Stepwise Replacements in an Antibody Against Cytochrome c

The target is cytochrome c from Alphaproteobacteria: MIRWLFAAALLSAIAPPASAEWTKNQRVRFVGSCIEGCQATPNLSGPGKAACPTACNCLADQGEKTMTPADFEEADKAAAKDKMTPKMDELAKHFPACARQALGR
The starting antibody, heavy-chain and light-chain variable domains: VH: EVQLVESGGGLVQPGGSLRLSCAASGYTFSDYDMHWVRQAPGKGLEWVGMIDPEDGETRFNPNFKDRFTISADTSKNTAYLQMNSLRAEDTAVYYCATPHDLDVALSYWGQGTLVTVSS VL: DIQMTQSPSSLSASVGDRVTITCKSSQSIKTSFLGYNLLAWYQQKPGKAPKLLIYWASNLESGVPSRFSGSGSGTDFTLTISSLQPEDFATYYCQQTYSSPLTFGQGTKVEIK

Predicted starting complex, target first:
């Protein structure tokens, strides 16, 4: 009875679950790929390359708010075909702000 | 406040030489590239080249590589544009400019210094 | 070298008009990293240094009025002024930062009718 009532009330009355955090493996893959791509930016200085880890972790933090582990795997599969999912495309729009925070000038 | 101040412009005869300075303040000079951009009277913008002040690495517009050099003195927070074998078509306002961050877009510009190459 | 071609070279418009300036690169300036386009837009008023308006094709520089916007991808880019103001009379330049040498468009002069 309590479990039955609790399940029904929980599903209808409680705020939607927060987006699930990525697994440790998913985050490591995202951040590693992001750093590699960021550091390959044409004409980037040494200090700019050194800021890439900070900018990429900022982007990963945003990604974990808006993308589930399943969304991440869908995006990774699309990236292998040189395509972006709508959720990854939306996440990417946060990178300029993350980049501006990372250098701190 | 980030500030860039060019100096050293003036009148020079064809074949002459001139060194421009760009004094920088308000940020860590060695952390950001410094660019030189020129503009001939009534014309558009032309990228001359850039330097990474930390290691001295430069990149040039090929049109200038044999006649112009870029250097930096981190102890003085100053970049230099050495111009040799000057021609009338080198008459321009010369700007220094530096990017804000990872985007390489030139967020900060000096006021420019005029170089006139004329007999 | 990547050539940048702006259109038009000049235009006349009235205060309040929507103004559109295009910039075309001779090859793609879109990075494989997150699909960013390494294109900047600058405004220059007579006797003044250029001022950065837009970076990475569509991101507004701090302090730039929201009537300015950038769009486009790959080779085709647009700067839009949604409602032209008297202070917007200037020459506008695009610039690619994808490949050395960094190159500017030839400029678009915006004049009042």
């Amino acid at each position: 009875m309590i479990r039955w009532l609790f399940a029904a009330a929980l599903l209808s009355a409680i705020a939607p679950p927060a987006s699930a955090e990525w697994t440790k493996n998913q985050r490591v893959r995202f951040v590693g790929s992001c750093i590699e791509g960021c550091q390959a930016t044409p004409n980037l200085s040494g200090p700019g390359k050194a800021a890439c880890p900070t900018a990429c972790n900022c982007l990963a933090d945003q990604g974990e708010k808006t993308m589930t582990p399943a969304d991440f795997e869908e995006a990774d599969k699309a990236a292998a075909k040189d395509k972006m999912t709508p959720k990854m495309d939306e996440l990417a729009k946060h990178f300029p702000a993350c980049a501006r925070q990372a250098l701190g000038r | 406040e980030v500030q860039l101040v060019e100096s050293g412009g003036g009148l020079v005869q064809p074949g002459g030489s001139l060194r421009l300075s760009c004094a920088a303040s308000g940020y860590t000079f060695s952390d950001y590239d410094m660019h030189w951009v020129r503009q001939a009277p009534g014309k558009g913008l032309e990228w001359v080249g850039m330097i990474d002040p930390e290691d001295g690495e430069t990149r040039f517009n090929p049109n200038f590589k044999d006649r112009f050099t870029i250097s930096a003195d981190t102890s003085k927070n100053t970049a230099y544009l050495q111009m040799n074998s000057l021609r009338a078509e080198d008459t321009a306002v010369y700007y220094c400019a530096t990017p804000h961050d990872l985007d390489v877009a030139l967020s900060y510009w000096g006021q420019g210094t005029l170089v006139t190459v004329s007999s | 070298d990547i050539q940048m071609t702006q259109s038009p070279s000049s235009l006349s418009a009235s205060v309040g008009d929507r103004v559109t300036i295009t910039c075309k690169s001779s090859q793609s300036i879109k990075t494989s990293f997150l699909g960013y386009n390494l294109l900047a837009w600058y405004q220059q008023k007579p006797g003044k240094a250029p001022k950065l308006l837009i970076y990475w094709a569509s991101n507004l520089e701090s302090g730039v009025p929201s009537r300015f916007s950038g769009s486009g991808s790959g080779t085709d880019f647009t700067l839009t002024i949604s409602s032209l103001q008297p202070e917007d009379f200037a020459t506008y330049y695009c610039q690619q930062t994808y490949s050395s040498p960094l190159t500017f468009g030839q400029g678009t002069k915006v004049e009042i009718k």

The structures and binding effects described here are all predictions, and none has been measured. Residues are numbered sequentially along each chain.

1. The starting design serves as the first baseline. The first candidate carries one light-chain replacement, L34P, in CDR-L1. Leu34 packs against the target's Ala92 and Phe95, a nonpolar patch. The candidate ranks worse, so the baseline stays. The model gives no trustworthy placement for Pro34, so its contacts cannot be read. A likely reason is that proline, smaller and stiffer than leucine, fills this greasy patch less well.

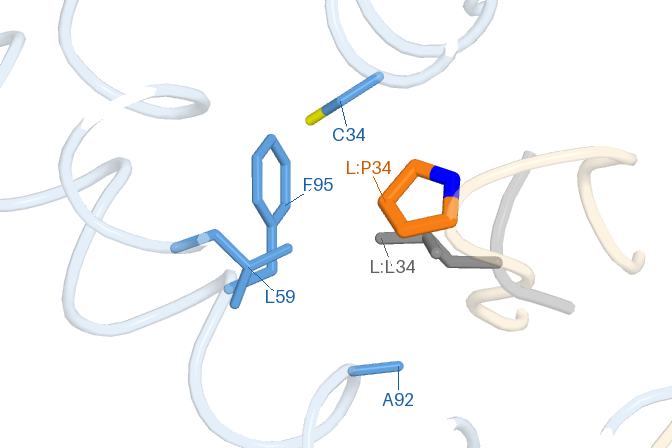
Light-chain L34P beside the target's Cys34, Leu59, Ala92 and Phe95, with the old side chain in gray, the new one in orange and the target in blue. The close-ups each come from a single predicted structure, whose polar contacts are dashed; the description keeps to bonds found in a majority of the models.

2. This candidate combines heavy-chain Y32Q with light-chain Y36F/Y98R. In the baseline, heavy-chain Tyr32 lies against the target's Arg105, light-chain Tyr36 packs on Phe95, and light-chain Tyr98 only grazes Pro42 and Asn43. The predicted affinity is lower, and the baseline is kept. None of the three new side chains is placed with confidence. Glutamine lacks the aromatic ring that tyrosine offers Arg105, which may contribute, but the three changes cannot be separated.

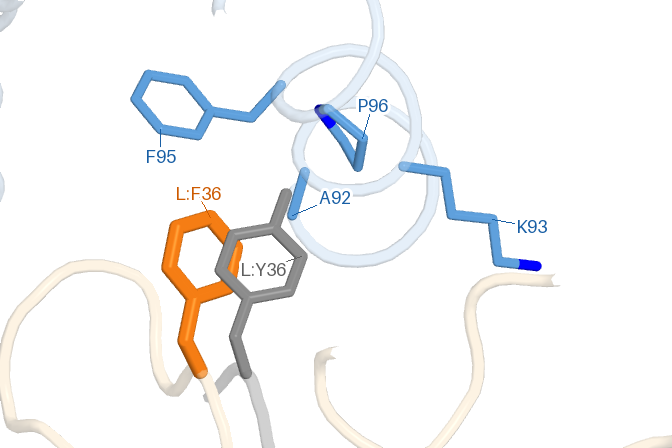
Light-chain Y36F near the target's Ala92, Lys93, Phe95 and Pro96.

3. Here heavy-chain D101E joins light-chain F33Y/Y36F. Heavy-chain Asp101 forms a salt bridge with the target's Arg100 and also touches Leu103. Light-chain Phe33 sits among Cys34, Gly37, Cys38 and Phe95, while Tyr36 packs on Phe95. The candidate scores below the baseline, which remains in place. The new side chains have no dependable position in the model. Glutamate keeps the negative charge of aspartate but is longer, and tyrosine brings a polar hydroxyl to a mostly nonpolar pocket; either could matter, and the trial does not say which.

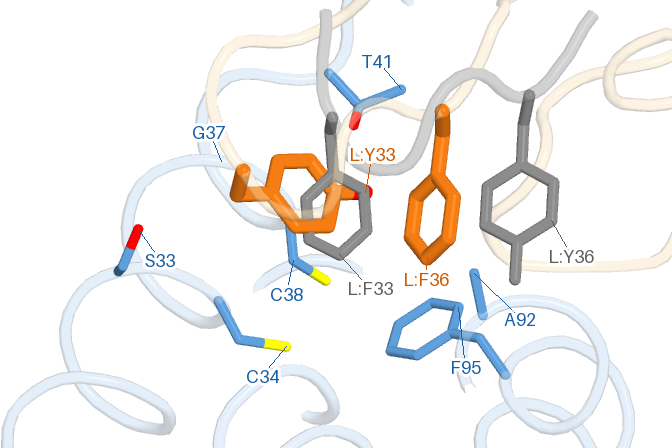
Light-chain F33Y and Y36F with the target's Cys34, Gly37, Cys38, Ala92 and Phe95.

4. A single light-chain replacement, F33L, changes the same CDR-L1 position on its own. The phenylalanine it removes packs on the target's Cys34, Gly37, Cys38 and Phe95. This candidate ranks worse than the baseline, which is not changed. Leu33 cannot be located reliably. Leucine is nonpolar too, so the probable loss is the size and flat aromatic surface of the phenylalanine ring.

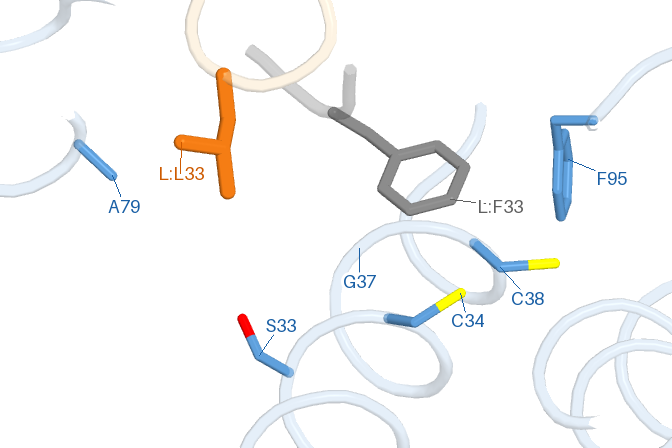
Light-chain F33L, laid onto the earlier design's pose, near the target's Cys34, Gly37, Cys38 and Phe95.

5. Three heavy-chain replacements come together: D33Y/H100E/V104N. Asp33, in CDR-H1, hardly reaches the target's Ser45. His100, in CDR-H3, packs on Arg100 and hydrogen-bonds to it, and Val104 brushes Asn43. The candidate ranks better and becomes the new baseline. Tyr33 now packs on Leu44 and Ser45, Glu100 forms a salt bridge with the target's Arg100, and the Asn104 side chain hydrogen-bonds to the backbone of Asn43. Unchanged heavy-chain Asp52 also gains a hydrogen bond to the backbone of Gly46. Placing a negative charge beside a positive one is a plausible help, though the gain belongs to the trio.

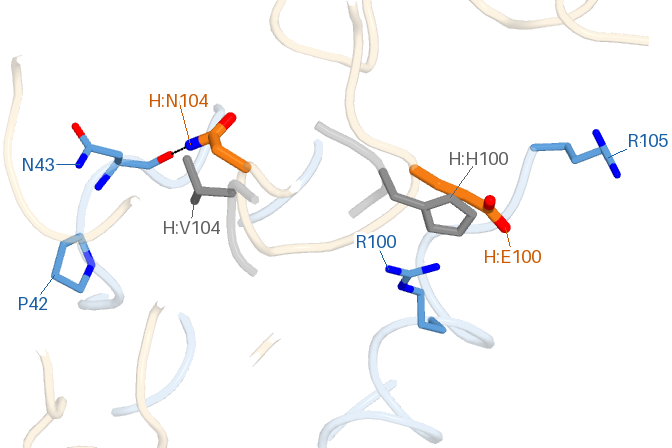
Heavy-chain H100E and V104N with the target's Pro42, Asn43, Arg100 and Arg105.

6. The next candidate carries heavy-chain D31Y/E100R. Asp31, in CDR-H1, packs on the target's Pro47, and Glu100 holds the salt bridge with Arg100. Predicted affinity is lower than the baseline's, so neither replacement is carried forward. Both new side chains lack a confident placement. Arg100 of the heavy chain would put a positive charge near the target's own Arg100 and Arg105, and repulsion between like charges is a reasonable suspect, although D31Y is not tested apart from it.

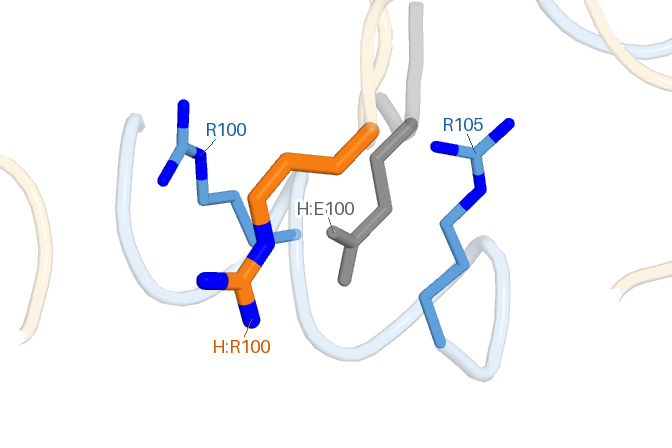
Heavy-chain E100R facing the target's Arg100 and Arg105.

7. Three light-chain replacements, S32P/L34V/N59D, are made at once. Ser32 has no lasting contact with the target, Leu34 packs on Ala92 and Phe95, and Asn59, in CDR-L2, packs on Pro96. The result is far worse than the baseline, which stands. The model is unsure where all three new side chains go. Valine is shorter than leucine and may fill the patch at Ala92 and Phe95 less fully, but the size of the drop cannot be assigned to any one change.

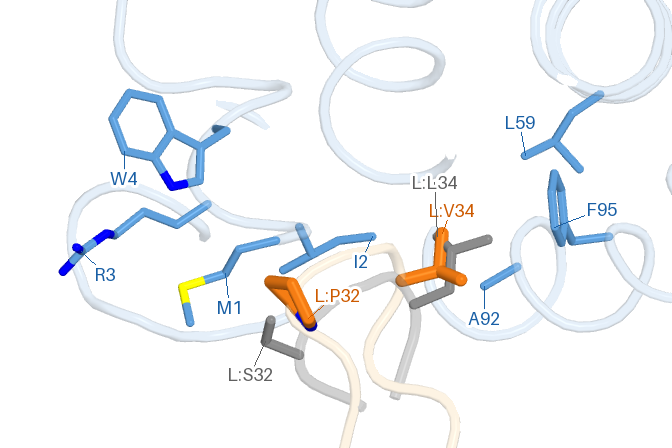
Light-chain S32P and L34V with nearby target residues including Leu59, Ala92 and Phe95.

8. Heavy-chain D52T is a lone change in CDR-H2. The Asp52 side chain hydrogen-bonds to the backbone of the target's Gly46. The candidate ranks about level with the baseline, and the baseline is retained. Thr52 makes only slight contact with Ser45 and Pro47, and the salt bridge between heavy-chain Glu100 and the target's Arg100 is no longer seen. With two polar contacts gone and almost no change in rank, the contacts do not explain the result; perhaps neither counts for much by itself.

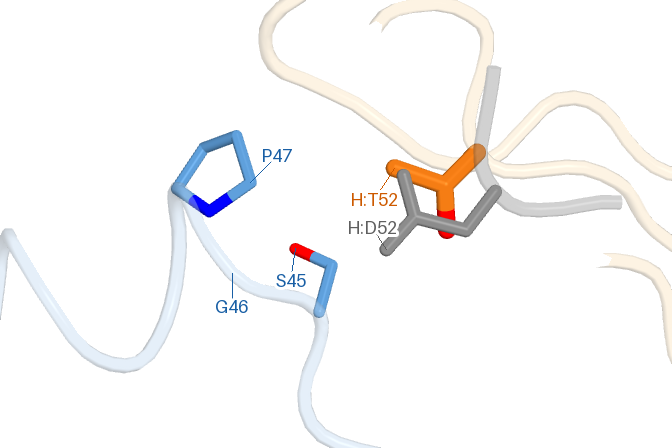
Heavy-chain D52T beside the target's Ser45, Gly46 and Pro47.

9. Light-chain F33W returns to the CDR-L1 pocket, where Phe33 packs on the target's Cys34, Gly37, Cys38 and Phe95. It scores about the same as the baseline and is not adopted. Trp33 keeps its packing on Cys34 and Gly37 but gives up Cys38 and Phe95. Tryptophan is, like phenylalanine, a large aromatic, which probably explains why the position tolerates it.

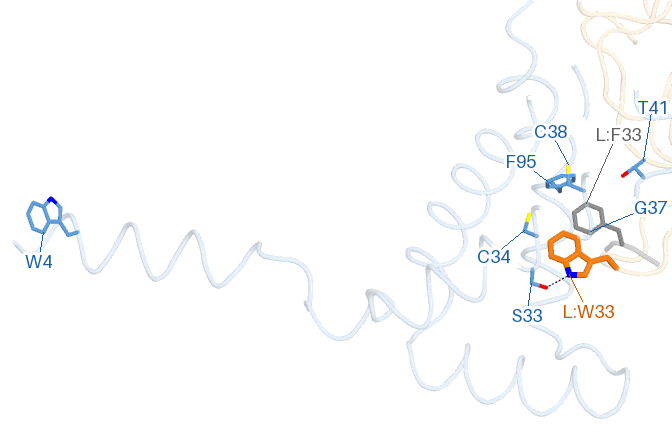
Light-chain F33W among the target's Cys34, Gly37, Cys38 and Phe95.

10. Heavy-chain L102F is a single replacement in CDR-H3. Leu102 packs on the target's Leu44, Gly48, Phe95, Ala99 and Leu103. The candidate ranks better, and Phe102 enters the baseline. The new side chain keeps all five contacts and adds Cys38, Ala51 and Ala55. The larger nonpolar ring likely fills this greasy pocket more completely, and since nothing else is changed, the predicted gain can be credited to this replacement.

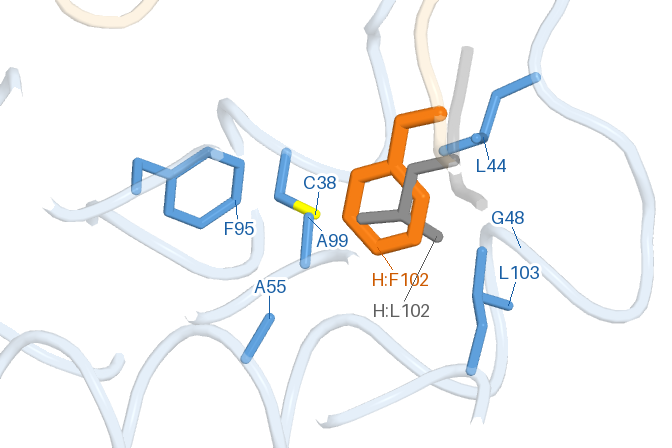
Heavy-chain L102F with the target's Cys38, Leu44, Gly48, Ala55, Phe95, Ala99 and Leu103.

11. Heavy-chain D101Y is paired with light-chain Y55Q. Asp101 forms a salt bridge with the target's Arg100, and Tyr55, a framework residue, packs on that same arginine. The candidate falls far below the baseline, which is left as it was. Neither Tyr101 nor Gln55 has a clear position. Tyrosine cannot supply the negative charge that pairs with Arg100, a likely part of the loss, though Y55Q may share in it.

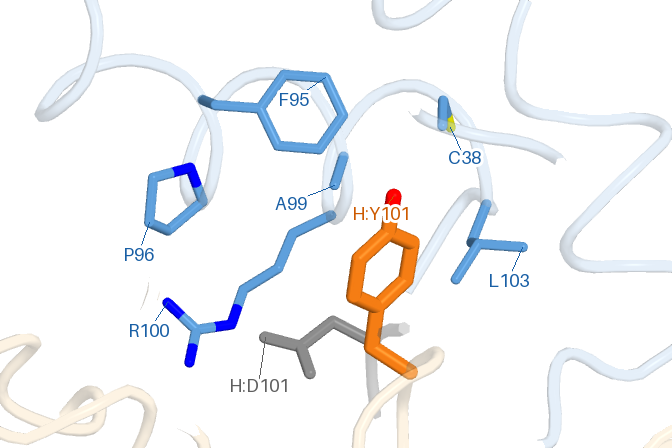
Heavy-chain D101Y near the target's Phe95, Pro96, Ala99, Arg100 and Leu103.

12. This candidate joins heavy-chain D31L to light-chain L34P. Asp31 packs on the target's Pro47, and Leu34 on Ala92 and Phe95. Predicted affinity is far lower, and the baseline holds. Leu31 still packs on Pro47, while Pro34 keeps Phe95 but loses Ala92. Nearby, light-chain Phe33 trades Gly37 and Cys38 for Phe30 and Ser33. Heavy-chain Tyr33 gains Asn43, but Glu100 no longer packs on the target's Arg100. The smaller proline may leave the nonpolar patch less well filled, with D31L's share unknown.

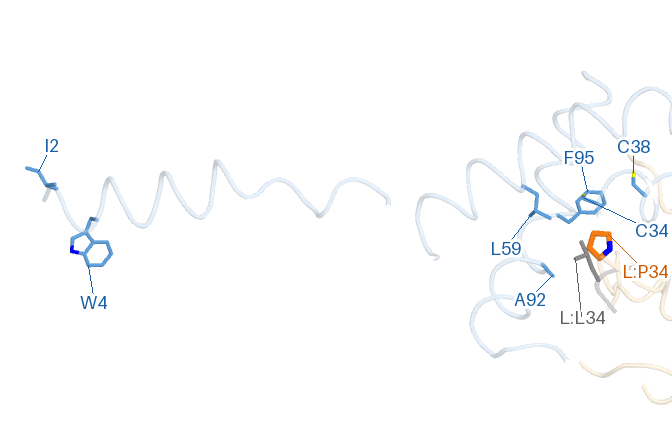
Light-chain L34P with the target's Cys34, Cys38, Leu59, Ala92 and Phe95.

13. Two light-chain replacements in CDR-L3, Y98F/P101L, are made together. Tyr98 packs on the target's Pro42 and hydrogen-bonds to Asn43 through its backbone; Pro101 has no steady contact. The candidate scores above the baseline and replaces it. Phe98 still packs on Pro42, and the backbone hydrogen bond to Asn43 now comes from neighboring Ser99. Leu101 remains without a steady contact. Phenylalanine, less polar than tyrosine, may suit Pro42 slightly better, but the contacts hardly explain the gain, and the two changes are not separated.

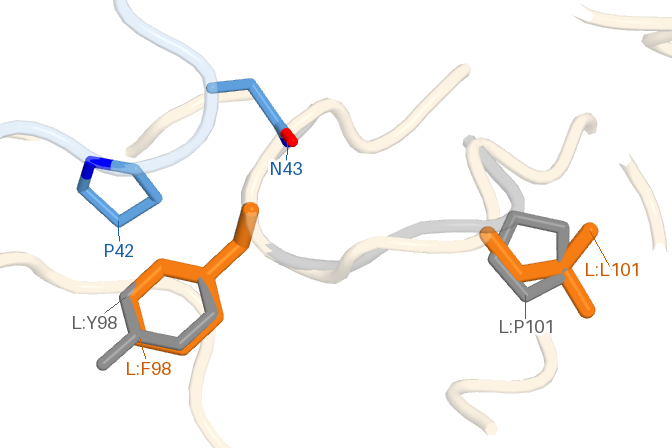
Light-chain Y98F and P101L with the target's Pro42 and Asn43.

14. Heavy-chain S30T/D31L is combined with light-chain L34P. Ser30 only skims the target's Pro47, Asp31 packs on it, and Leu34 covers Ala92 and Phe95. The candidate ranks far worse, and the baseline does not move. Thr30 and Leu31 touch Pro47 much as before, but Pro34 has just slight contact with Met84 and Ala92. Heavy-chain Tyr32 loses its side-chain hydrogen bond to the backbone of Arg105, and light-chain Phe33 again swaps Gly37 and Cys38 for Phe30 and Ser33. Lost nonpolar contact around position 34 is the likeliest reason visible here.

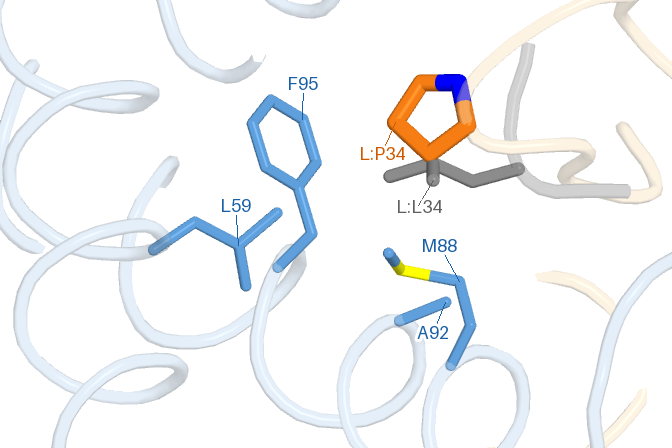
Light-chain L34P with the target's Leu59, Met88, Ala92 and Phe95.

15. Heavy-chain D31L and light-chain L34P now appear without S30T. The residues replaced are the same: Asp31 on the target's Pro47, Leu34 on Ala92 and Phe95. This pair scores below the baseline and is set aside. Leu31 and Pro34 keep the contacts of their predecessors, yet heavy-chain Thr98 loses a hydrogen bond to Arg105, heavy-chain Phe102 loses Ala55, and light-chain Phe33 loses Cys38. The drop may reflect this thinner packing nearby, as the replaced positions show no lost contact.

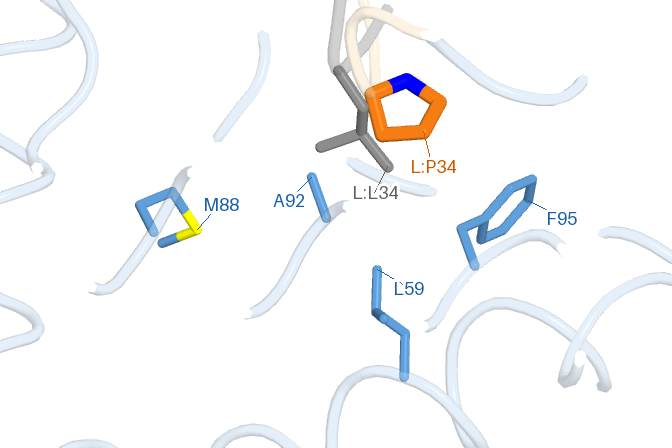
Light-chain L34P close to the target's Leu59, Met88, Ala92 and Phe95.

16. Light-chain T31D is a single replacement in CDR-L1, where Thr31 has only a faint contact with the target's Pro42. The candidate ranks worse, leaving the baseline intact. Asp31 sits just as lightly, against Thr41 and Pro42. The contacts therefore explain little; one possibility is that the added negative charge finds no positive partner in these two residues.

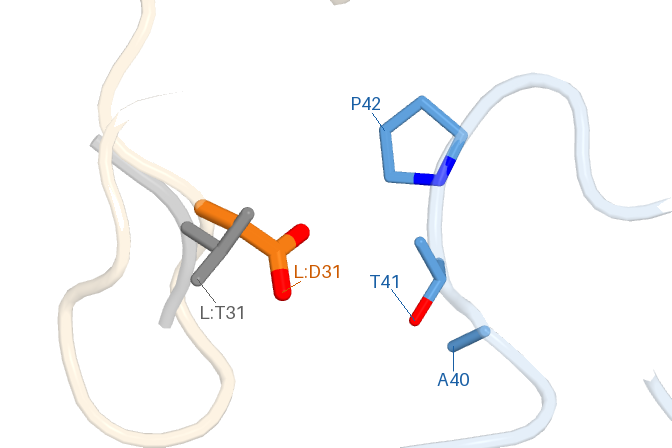
Light-chain T31D near the target's Ala40, Thr41 and Pro42.

17. Heavy-chain Y32F/Y33W comes with light-chain L34M. The Tyr32 side chain hydrogen-bonds to the backbone of the target's Leu103 and Arg105 and packs on both. Tyr33 packs on Leu44 and Ser45, and light-chain Leu34 on Ala92 and Phe95. Predicted affinity is lower, so the baseline is unchanged. Phe32 keeps the packing but not the hydrogen bonds. Trp33 gains one to the backbone of Asn43 and loses Leu44, while Met34 reaches Phe30, Leu59 and Ala92 but not Phe95. The missing hydroxyl at heavy-chain position 32 is a likely cost, though not an isolated one.

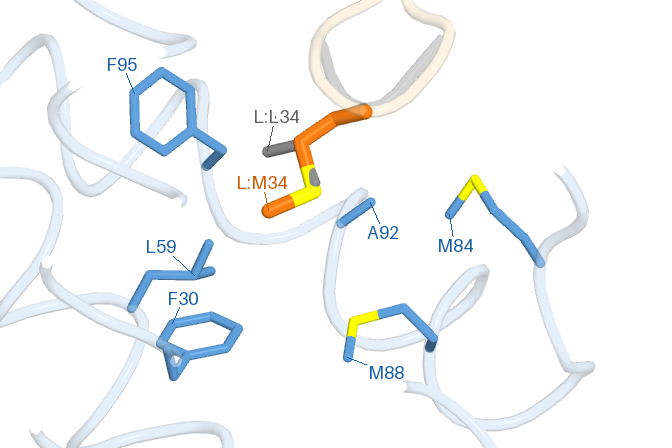
Light-chain L34M with the target's Phe30, Leu59, Met84, Met88, Ala92 and Phe95.

18. Light-chain L34P is made alone on the present baseline, where Leu34 packs on the target's Ala92 and Phe95. It ranks worse and is not kept. Pro34 touches Leu59 and Phe95 but not Ala92. Light-chain Phe33 shifts from Gly37 and Cys38 to Phe30 and Ser33, and heavy-chain Tyr32 loses its hydrogen bond to the backbone of Arg105. Proline's smaller, stiffer side chain probably supports this nonpolar contact less well than leucine's.

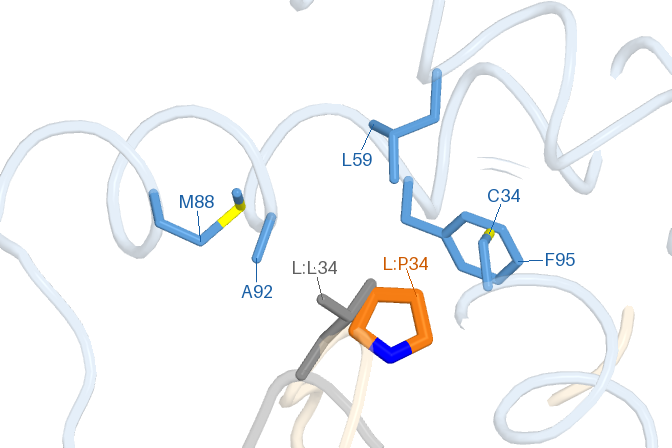
Light-chain L34P with the target's Cys34, Leu59, Met88, Ala92 and Phe95.

The overall best is the baseline set by candidate 13. It carries heavy-chain D33Y/H100E/L102F/V104N and light-chain Y98F/P101L, and it is predicted to bind far better than the starting design: VH: EVQLVESGGGLVQPGGSLRLSCAASGYTFSDYYMHWVRQAPGKGLEWVGMIDPEDGETRFNPNFKDRFTISADTSKNTAYLQMNSLRAEDTAVYYCATPEDFDNALSYWGQGTLVTVSS VL: DIQMTQSPSSLSASVGDRVTITCKSSQSIKTSFLGYNLLAWYQQKPGKAPKLLIYWASNLESGVPSRFSGSGSGTDFTLTISSLQPEDFATYYCQQTFSSLLTFGQGTKVEIK

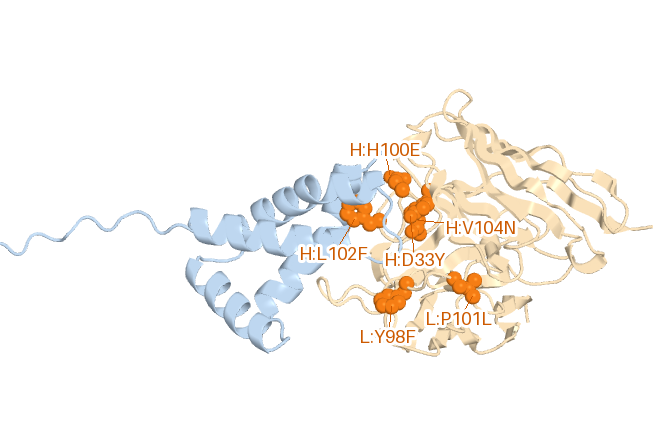
The whole final complex, with the target in pale blue, the antibody in pale orange and the side chains that differ from the start shown as orange spheres.

What the predictions favor at this site is a greasy center with charge and hydrogen bonds around it. The clearest lesson is at heavy-chain position 102, where a large nonpolar aromatic fills the pocket formed by the target's Cys38, Leu44, Ala51, Ala55, Phe95, Ala99 and Leu103. Light-chain position 33 also favors a large aromatic: phenylalanine and tryptophan rank alike, leucine ranks worse, and tyrosine appears only in a losing combination. At light-chain position 34, leucine is the best choice seen. Proline alone ranks worse on two baselines, while valine and methionine appear only in losing groups.

Around the target's Arg100 and Arg105, the predictions favor negative charge. Aspartate at heavy-chain position 101 and glutamate at position 100 suit it, and arginine at position 100 is best avoided, though these positions were changed only alongside others. Tyrosine at heavy-chain position 32 offers both packing and hydrogen bonds, and its replacements also lost only in company. Tyrosine at position 33 and asparagine at position 104 belong to a winning trio, so their separate worth is open.

Near the target's Pro42 and Asn43, phenylalanine at light-chain position 98 is part of a favorable pair, while a new negative charge at light-chain position 31 is unfavorable. Heavy-chain position 52 appears forgiving, since losing its hydrogen bond hardly alters the predicted rank. Overall, the predictions favor keeping the nonpolar core large and well filled, matching the arginines with acids, and not trading leucine for proline beside Ala92 and Phe95.